# Designing a nanobody against a pyridoxamine 5'-phosphate oxidase family protein

The target is a pyridoxamine 5'-phosphate oxidase family protein from Myxococcota.

Target sequence: MTDAERSRAIVTRARAATLSTVARDPAGYPYGSLVAVASDAAGRPLLLLSRLAEHTQNLAERSDASLLFAEELVAGAPLLSGGRVTLLGPCRLVPERERAGARATFLAAHADATYVDFPDFAFYRLEPIAARFVGGFGRMSWVSADEYLA

Starting nanobody, numbered sequentially along the chain: QVQLVESGGGLVQAGGSLRLSCAASGRTFKGYIFGWFRQAPGKEREIVGAISWSSGSTYYADSVRGRVTISRDYAQNTVYLQMNSLKPEDTAVYYCAALSEDGVPGYRYPSGYDYWGQGTQVTVSS

Structure prediction before any mutation:
């Protein structure tokens, strides 16, 4: 598998990731949070976020974000031996016309998301502009958005 | 020591209005959500609405949407619940609560909250 194919496999298998947003207070600091994630057909991450959450408020001011995906390690494996991917790009509200598709995609990955139709939650999508692949033990590369999405 | 103290409850005629206050103290509330809950006799405590302390973003339960407004005042460290067009079914003990926000829908449920006020009685007569 190419690094791009491996990156997409890591992302599309993930059910959770670390979302990094730009904090409003203290201003400009990276703010990390754990989020449930699904992927659309193109491999773009989909999130279901409350409008009251800190990361959602951060994204409303500045859409620049990243998502870190890590493969689950087997017991006893070296800590940094697992594959991982950072996707970087703007994370924005999914348009209303696309909500039904986002809903279906998210529920396919998270059948237990009883809050999917709560009016205080909305779908967000990260549009990748770059990916950083780390396969472990010295295998690493930058993957372009075109390569990731191909 | 954190304290939430509700005030402003009382008896009001149907169609009337009432403003509840929740005075908060004992810590800074950056990153907190304040929720208003109510409990009618024989019923479980239910969400009325919530507000993010930092942003002022709000959520309102369907049963009260269009009739209530939640606001906050930084200088007085206070959250308000304005209730209009009151109905007899709004009769309940109203509680203020606060939780540290964590990105899940915990603010919709009583079990998600770390701090609670003592409650204030609202009675709406027909």
């Amino acid at each position: 598998m190419t690094d791009a194919e491996r990156s997409r496999a890591i992302v599309t298998r993930a059910r959770a990731a670390t979302l990094s947003t730009v904090a409003r207070d203290p201003a400009g600091y990276p703010y990390g949070s754990l989020v449930a994630v699904a992927s659309d057909a193109a491999g773009r991450p989909l999130l279901l976020l409350s409008r009251l959450a800190e990361h959602t408020q951060n994204l409303a001011e500045r859409s620049d974000a990243s998502l870190l995906f890590a493969e689950e390690l087997v017991a006893g494996a070296p800590l940094l031996s697992g594959g991982r991917v950072t996707l970087l790009g703007p994370c924005r509200l999914v348009p209303e016309r696309e909500r039904a598709g986002a809903r279906a995609t998210f529920l396919a990955a998270h059948a237990d998301a009883t809050y999917v139709d709560f009016p205080d939650f909305a779908f967000y999508r990260l549009e990748p502009i770059a990916a950083r692949f780390v396969g472990g033990f010295g295998r690493m590369s930058w993957v372009s958005a075109d390569e990731y999405l191909a | 020591q954190v304290q939430l103290v509700e005030s402003g409850g009382g008896l009001v005629q149907a169609g009337g209005s009432l403003r509840l206050s929740c005075a908060a103290s004992g810590r800074t509330f950056k990153g907190y959500i304040f929720g208003w809950f109510r409990q009618a006799p024989g019923k479980e405590r239910e969400i009325v609405g919530a507000i993010s302390w930092s942003s002022g973003s709000t959520y309102y339960a369907d049963s009260v949407r269009g009739r209530v407004t939640i606001s906050r005042d930084y200088a007085q460290n206070t959250v308000y619940l304005q209730m209009n067009s009151l109905k007899p079914e709004d009769t309940a003990v109203y509680y203020c609560a606060a939780l540290s926000e964590d990105g899940v829908p915990g603010y919709r449920y009583p079990s998600g909250y770390d701090y609670w006020g003592q409650g204030t009685q609202v009675t709406v007569s027909s």

All structures and binding effects here are computed, not measured, and may be mistaken.

## Round 1

Two CDR3 substitutions come first: P to I at position 105 and Y to W at position 107. The proline rests against the target's Y115, F118 and F121, while the tyrosine hydrogen-bonds to target S50 and D120 and lies against L52.

Predicted binding is sharply reduced, and no reliable complex emerges. Tryptophan lacks tyrosine's hydroxyl and losing proline may loosen the loop, so either could be responsible.

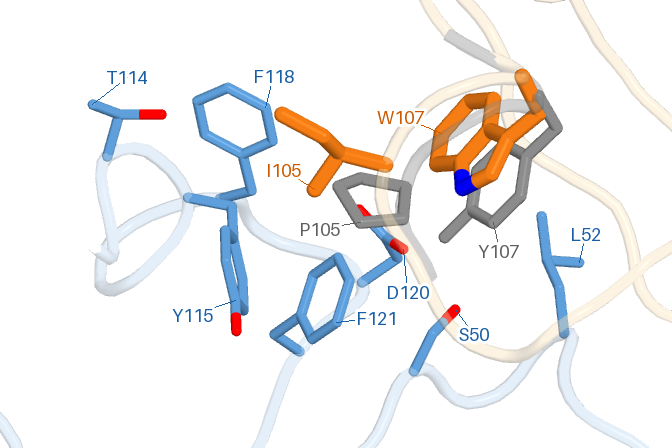
Y107W and P105I near target S50, Y115 and D120, with old side chains gray, new ones orange and target residues blue. The close-ups each come from a single predicted structure, whose polar contacts are dashed; a bond that most other predictions lack is treated as absent in the text.

## Round 2

In CDR2 we change S to Q at position 57, which touches target L52, and Y to F at position 59, which touches target D120.

Predicted binding is improved, making this the parent sequence. Both contacts persist, while binder S52 and S55 lose hydrogen bonds to the target's Q57, so the contacts don't explain the gain.

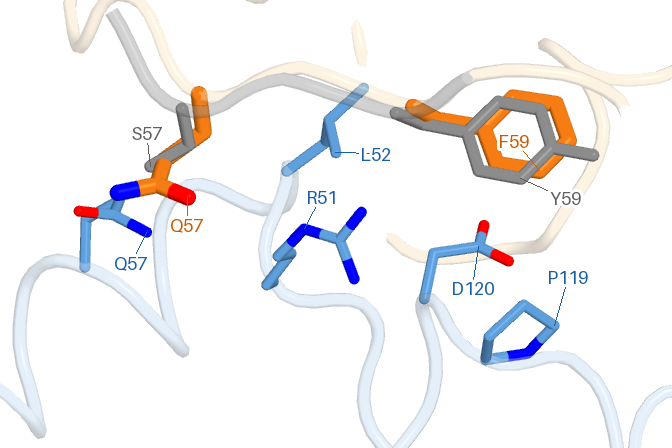
Y59F and S57Q beside target L52, Q57 and D120.

## Round 3

Next come G to R at position 103 and R to K at position 108, in CDR3. The glycine grazes target A53 and H55; the arginine leans on target F118 and forms a salt bridge with D120.

The pair is expected to hurt badly, leaving the nanobody's placement uncertain. Arginine may crowd position 103, or lysine may poorly replace the flat guanidinium group at 108.

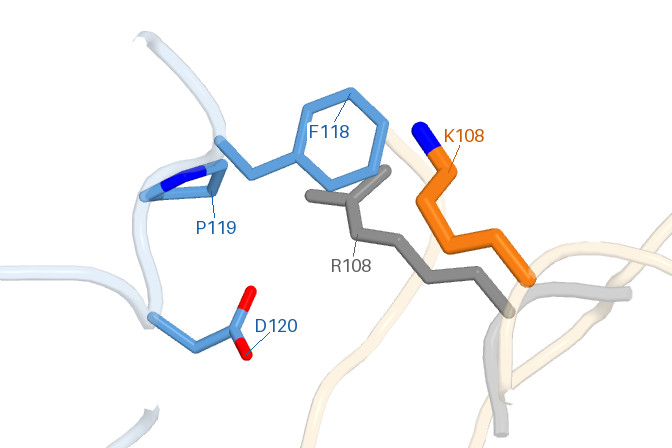
R108K near target F118 and D120.

## Round 4

We try F to W at position 59, against target D120, and Y to L at position 107, the hydrogen-bond partner of target S50 and D120.

Predicted binding falls steeply, with no trustworthy binding mode. Leucine cannot make those bonds, though tryptophan's bulk may also matter.

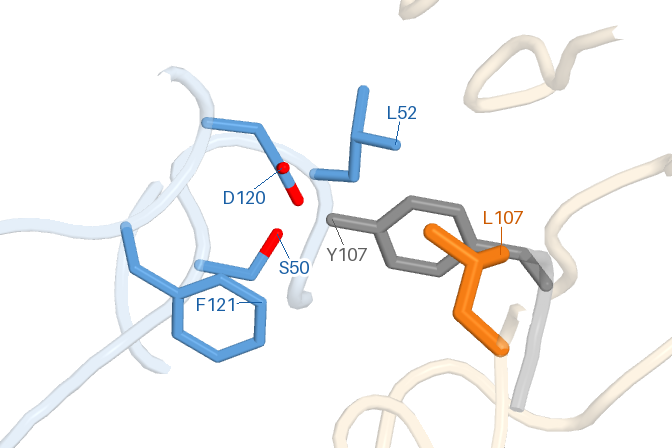
Y107L near target S50, L52 and D120.

## Round 5

The substitutions are E to D at position 101 and G to S at position 103. The glutamate touches target A53 and hydrogen-bonds to the backbone of E54, with the glycine at the edge of the interface.

Together they are expected to enhance affinity, and both are kept. Binder D101 retains the backbone bond and lies against target E54 despite their like charges; S103 makes no lasting contact. The source of the benefit is unclear.

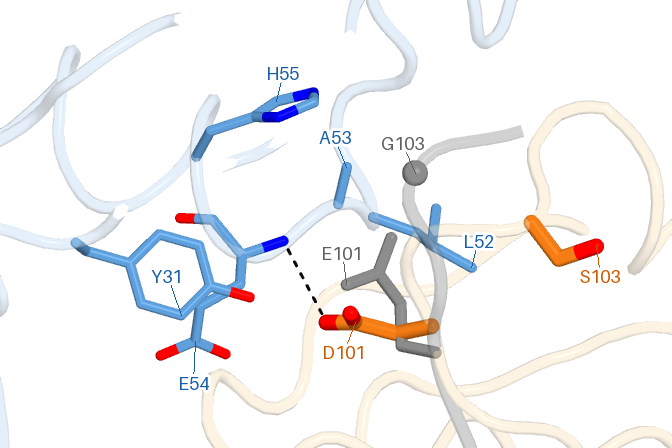
E101D and G103S near target A53, E54 and H55.

## Round 6

Here we change R to Y at position 108, the salt-bridge partner of target D120, and Y to N at position 109, which brushes target T114 and F118.

Predicted binding is reduced. Binder Y108 meets target Y115 and F118 but makes no bond to D120, N109 has no stable contact, and Y107 loses hold of target S50. The extra aromatic packing apparently cannot repay the lost polar interactions.

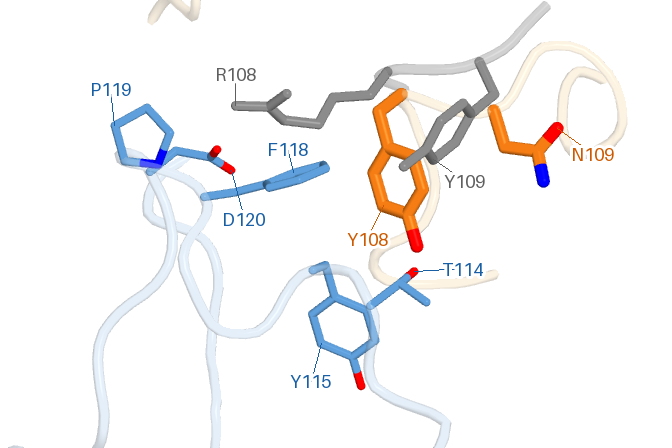
R108Y and Y109N near target Y115, F118 and D120.

## Round 7

This round combines Q to S at position 57, V to A at 104, Y to I at 107 and R to I at 108. The glutamine touches target L52 and Q57, the valine skims F121, and the other two bond to D120.

The set is predicted to diminish binding greatly, and no convincing complex forms. Removing both polar partners of target D120 is a plausible cause, though nothing isolates it.

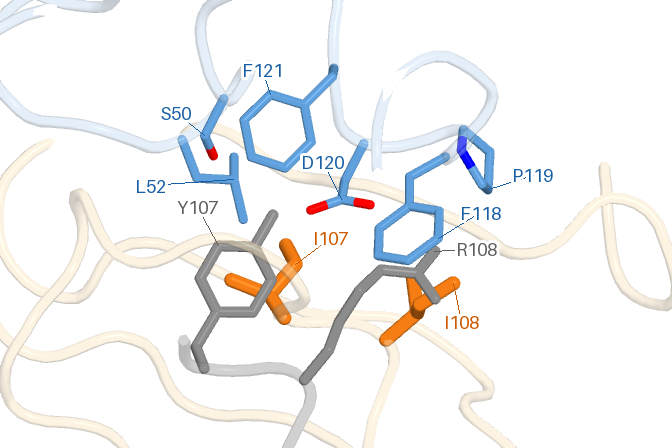
Y107I and R108I near target S50, F118 and D120.

## Round 8

We make D to G at position 101, which bonds to the target's E54 backbone, and R to H at position 108, which contacts target F118 and D120.

This is expected to help, and becomes the parent sequence. Binder H108 still lies on F118 and now hydrogen-bonds to D120, suggesting a full salt bridge is unnecessary. G101 gives up the backbone bond but may relieve repulsion from E54. Binder S52 also gains target L52, while F59 exchanges L52 for P119.

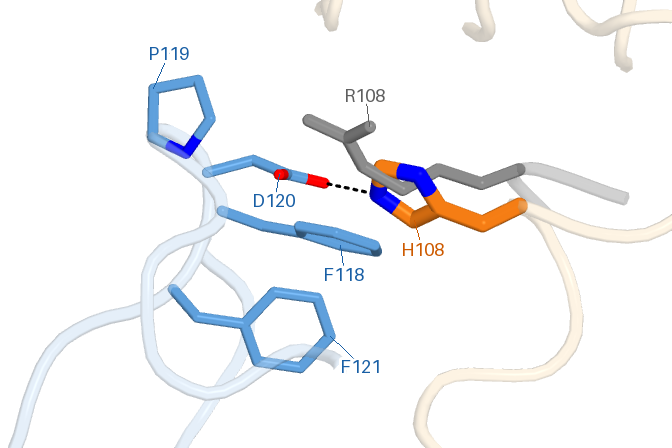
R108H beside target F118 and D120.

## Round 9

Now come P to E at position 105, against target Y115 and F121, and H to R at position 108, against F118 and D120.

Predicted binding is much reduced. The glutamate keeps both aromatic contacts and the salt bridge returns, but CDR2 loses packing with target R51 and P119. That shift may contribute, although the local contacts hardly explain so large a drop.

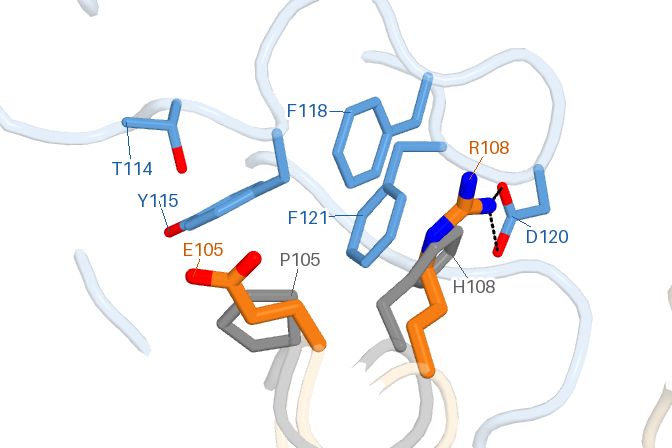
H108R and P105E near target Y115, D120 and F121.

## Round 10

We pair S to G at position 55, a CDR2 residue touching target Q57, with P to E at position 105, on target Y115 and F121.

These are expected to reduce affinity markedly. The backbone of binder G55 bonds to target Q57 and binder D102 bonds to the E54 backbone, but E105 loses F121. The loop may be less well seated.

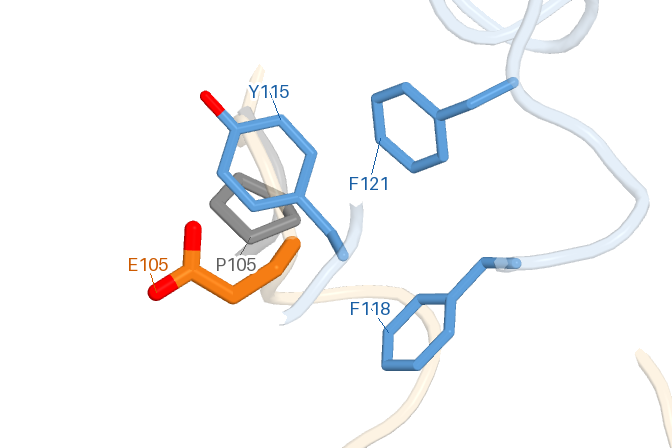
P105E near target Y115, F118 and F121.

## Round 11

S to G at position 55 and P to E at 105 return, joined by S to A at 100 and G to D at 101. In the parent sequence, neither 100 nor 101 makes a lasting target contact.

The combination is predicted to boost binding, and all four are carried forward. Binder D101 regains the E54 backbone bond, E105 touches both Y115 and F121, and the backbone of binder S54 bonds to target Q57. G55 scarcely reaches the target, and A100 stays clear.

Only positions 100 and 101 differ from round 10, so that pair accounts for the reversal, perhaps by anchoring CDR3 in a shape that accommodates glutamate.

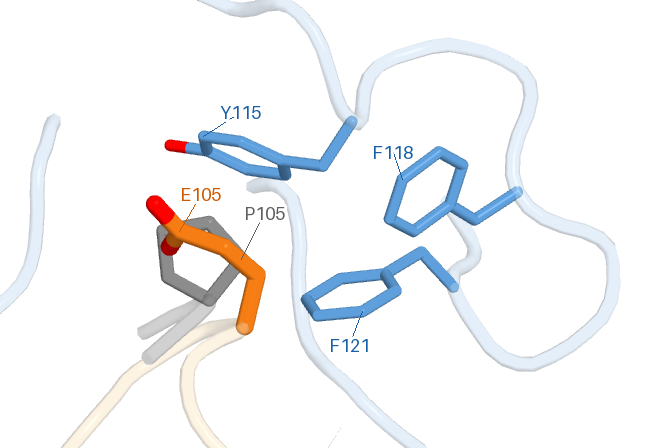
P105E beside target Y115, F118 and F121.

## Round 12

We test F to Y at position 59, on target P119 and D120, and E to L at position 105, on Y115 and F121.

The pair is expected to hurt. Both residues keep their partners, but binder Y109 loses target F118. The result fits round 2 in favoring phenylalanine at 59, although neither round isolates it.

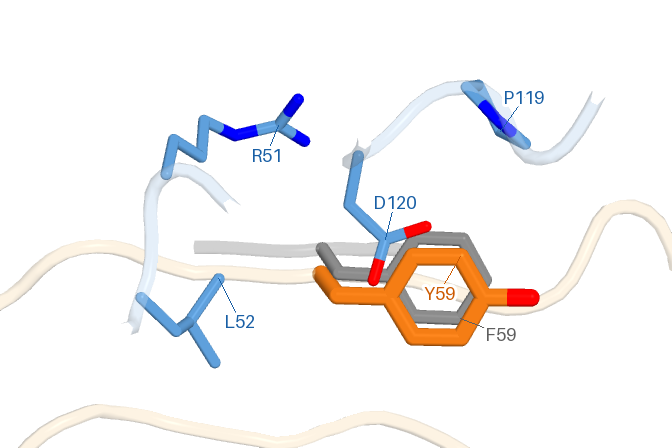
F59Y beside target P119 and D120.

## Round 13

The substitutions are G to D at position 31 in CDR1, T to S at 58, D to R at 101 and Y to D at 107. The glycine has no regular contact, the threonine's backbone bonds to target R51, the aspartate bonds to the E54 backbone, and the tyrosine engages S50, L52 and D120.

Predicted binding is severely reduced. Binder S58 keeps its bond and D31 stays clear, but R101 loses E54. D107 gives up the tyrosine's interactions and puts a negative charge beside target D120, probably a major cost.

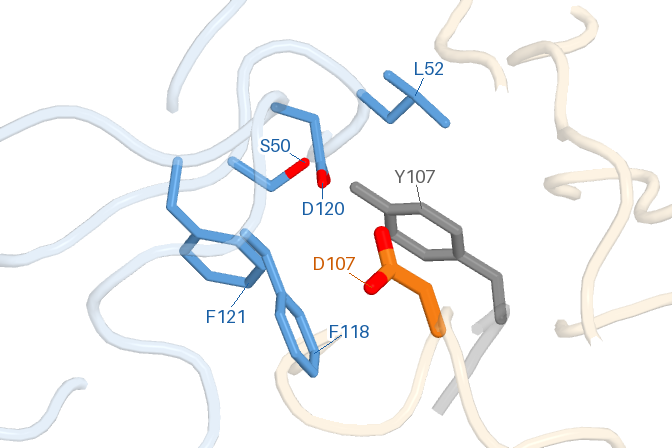
Y107D near target S50, L52 and D120.

## Round 14

Next are Q to S at position 57, which contacts target R51, L52 and Q57, and H to V at position 108, which contacts F118 and D120.

Affinity is expected to drop substantially, and the complex cannot be modelled reliably. Serine has less reach than glutamine, and valine cannot hydrogen-bond to D120 through its side chain; either may matter.

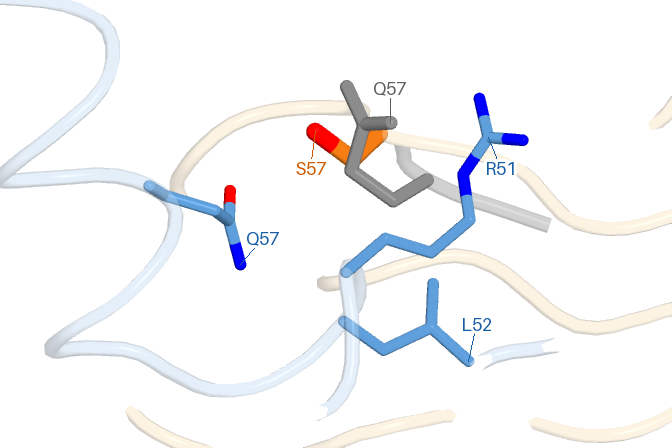
Q57S near target R51, L52 and Q57.

## Round 15

We combine S to T at position 52, S to F at 54, F to M at 59 and V to L at 104. Both serines bond to target Q57, the phenylalanine covers P119 and D120, and the valine grazes F121.

This is predicted to diminish binding. Binder F54 reaches target R24 and D25, M59 trades P119 for L52, and L104 remains peripheral. Both bonds to target Q57 disappear and binder Q57 loses R51, which may outweigh the new packing.

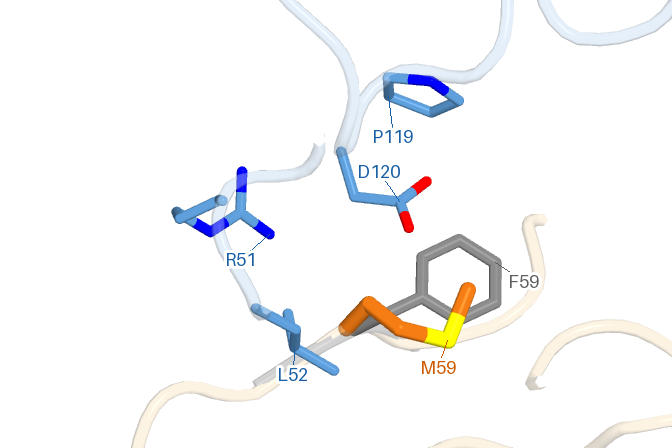
F59M near target L52, P119 and D120.

## Round 16

Q to S at position 57 now accompanies H to I at position 108, replacing the residues that touch target R51, L52 and Q57, and F118 and D120, respectively.

Predicted binding is again greatly reduced, with no dependable placement. A branched hydrocarbon seems a poor neighbor for D120, but every such variant at 108 also carries serine at 57, so the effects cannot be separated.

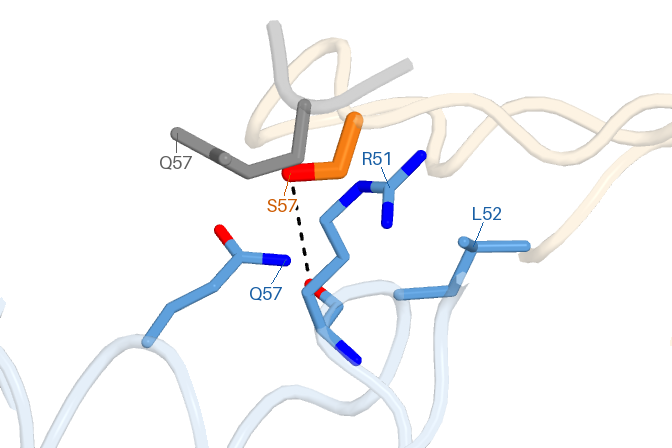
Q57S beside target R51, L52 and Q57.

## What the target wants

The best design comes from round 11, with a confidently modelled interface and predicted binding far better than at the start.

Final sequence: QVQLVESGGGLVQAGGSLRLSCAASGRTFKGYIFGWFRQAPGKEREIVGAISWSGGQTFYADSVRGRVTISRDYAQNTVYLQMNSLKPEDTAVYYCAALADDSVEGYHYPSGYDYWGQGTQVTVSS

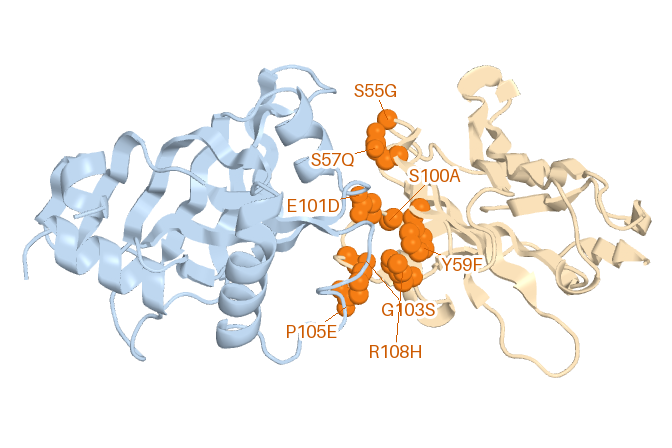
The final complex, with the target pale blue, the binder pale orange and side chains that differ from the start as orange spheres.

The predictions favor a CDR3 that offers both rings and hydrogen bonds. Binder Y107 links target S50 and D120 while lying on L52, and every design replacing it fares much worse, always alongside other substitutions. Position 108 suits a flat hydrogen-bond donor, histidine or the original arginine, between target F118 and D120, with binder Y109 also on F118. Position 105 meets target Y115 and F121 with proline or glutamate, the latter favored only in company with A100 and D101, which bonds to the target's E54 backbone.

In CDR2, the predictions favor glutamine at 57 against target R51 and L52, phenylalanine at 59 over P119 and D120, and serines at 52 and 54 bonding to target Q57. The backbone of binder T58 holds target R51. From CDR1, K30 forms a salt bridge with target D25 and I33 touches L52, though neither is varied.

The models argue against adding negative charge beside target D120, removing its polar partners, or trading CDR2 hydrogen bonds for bulk.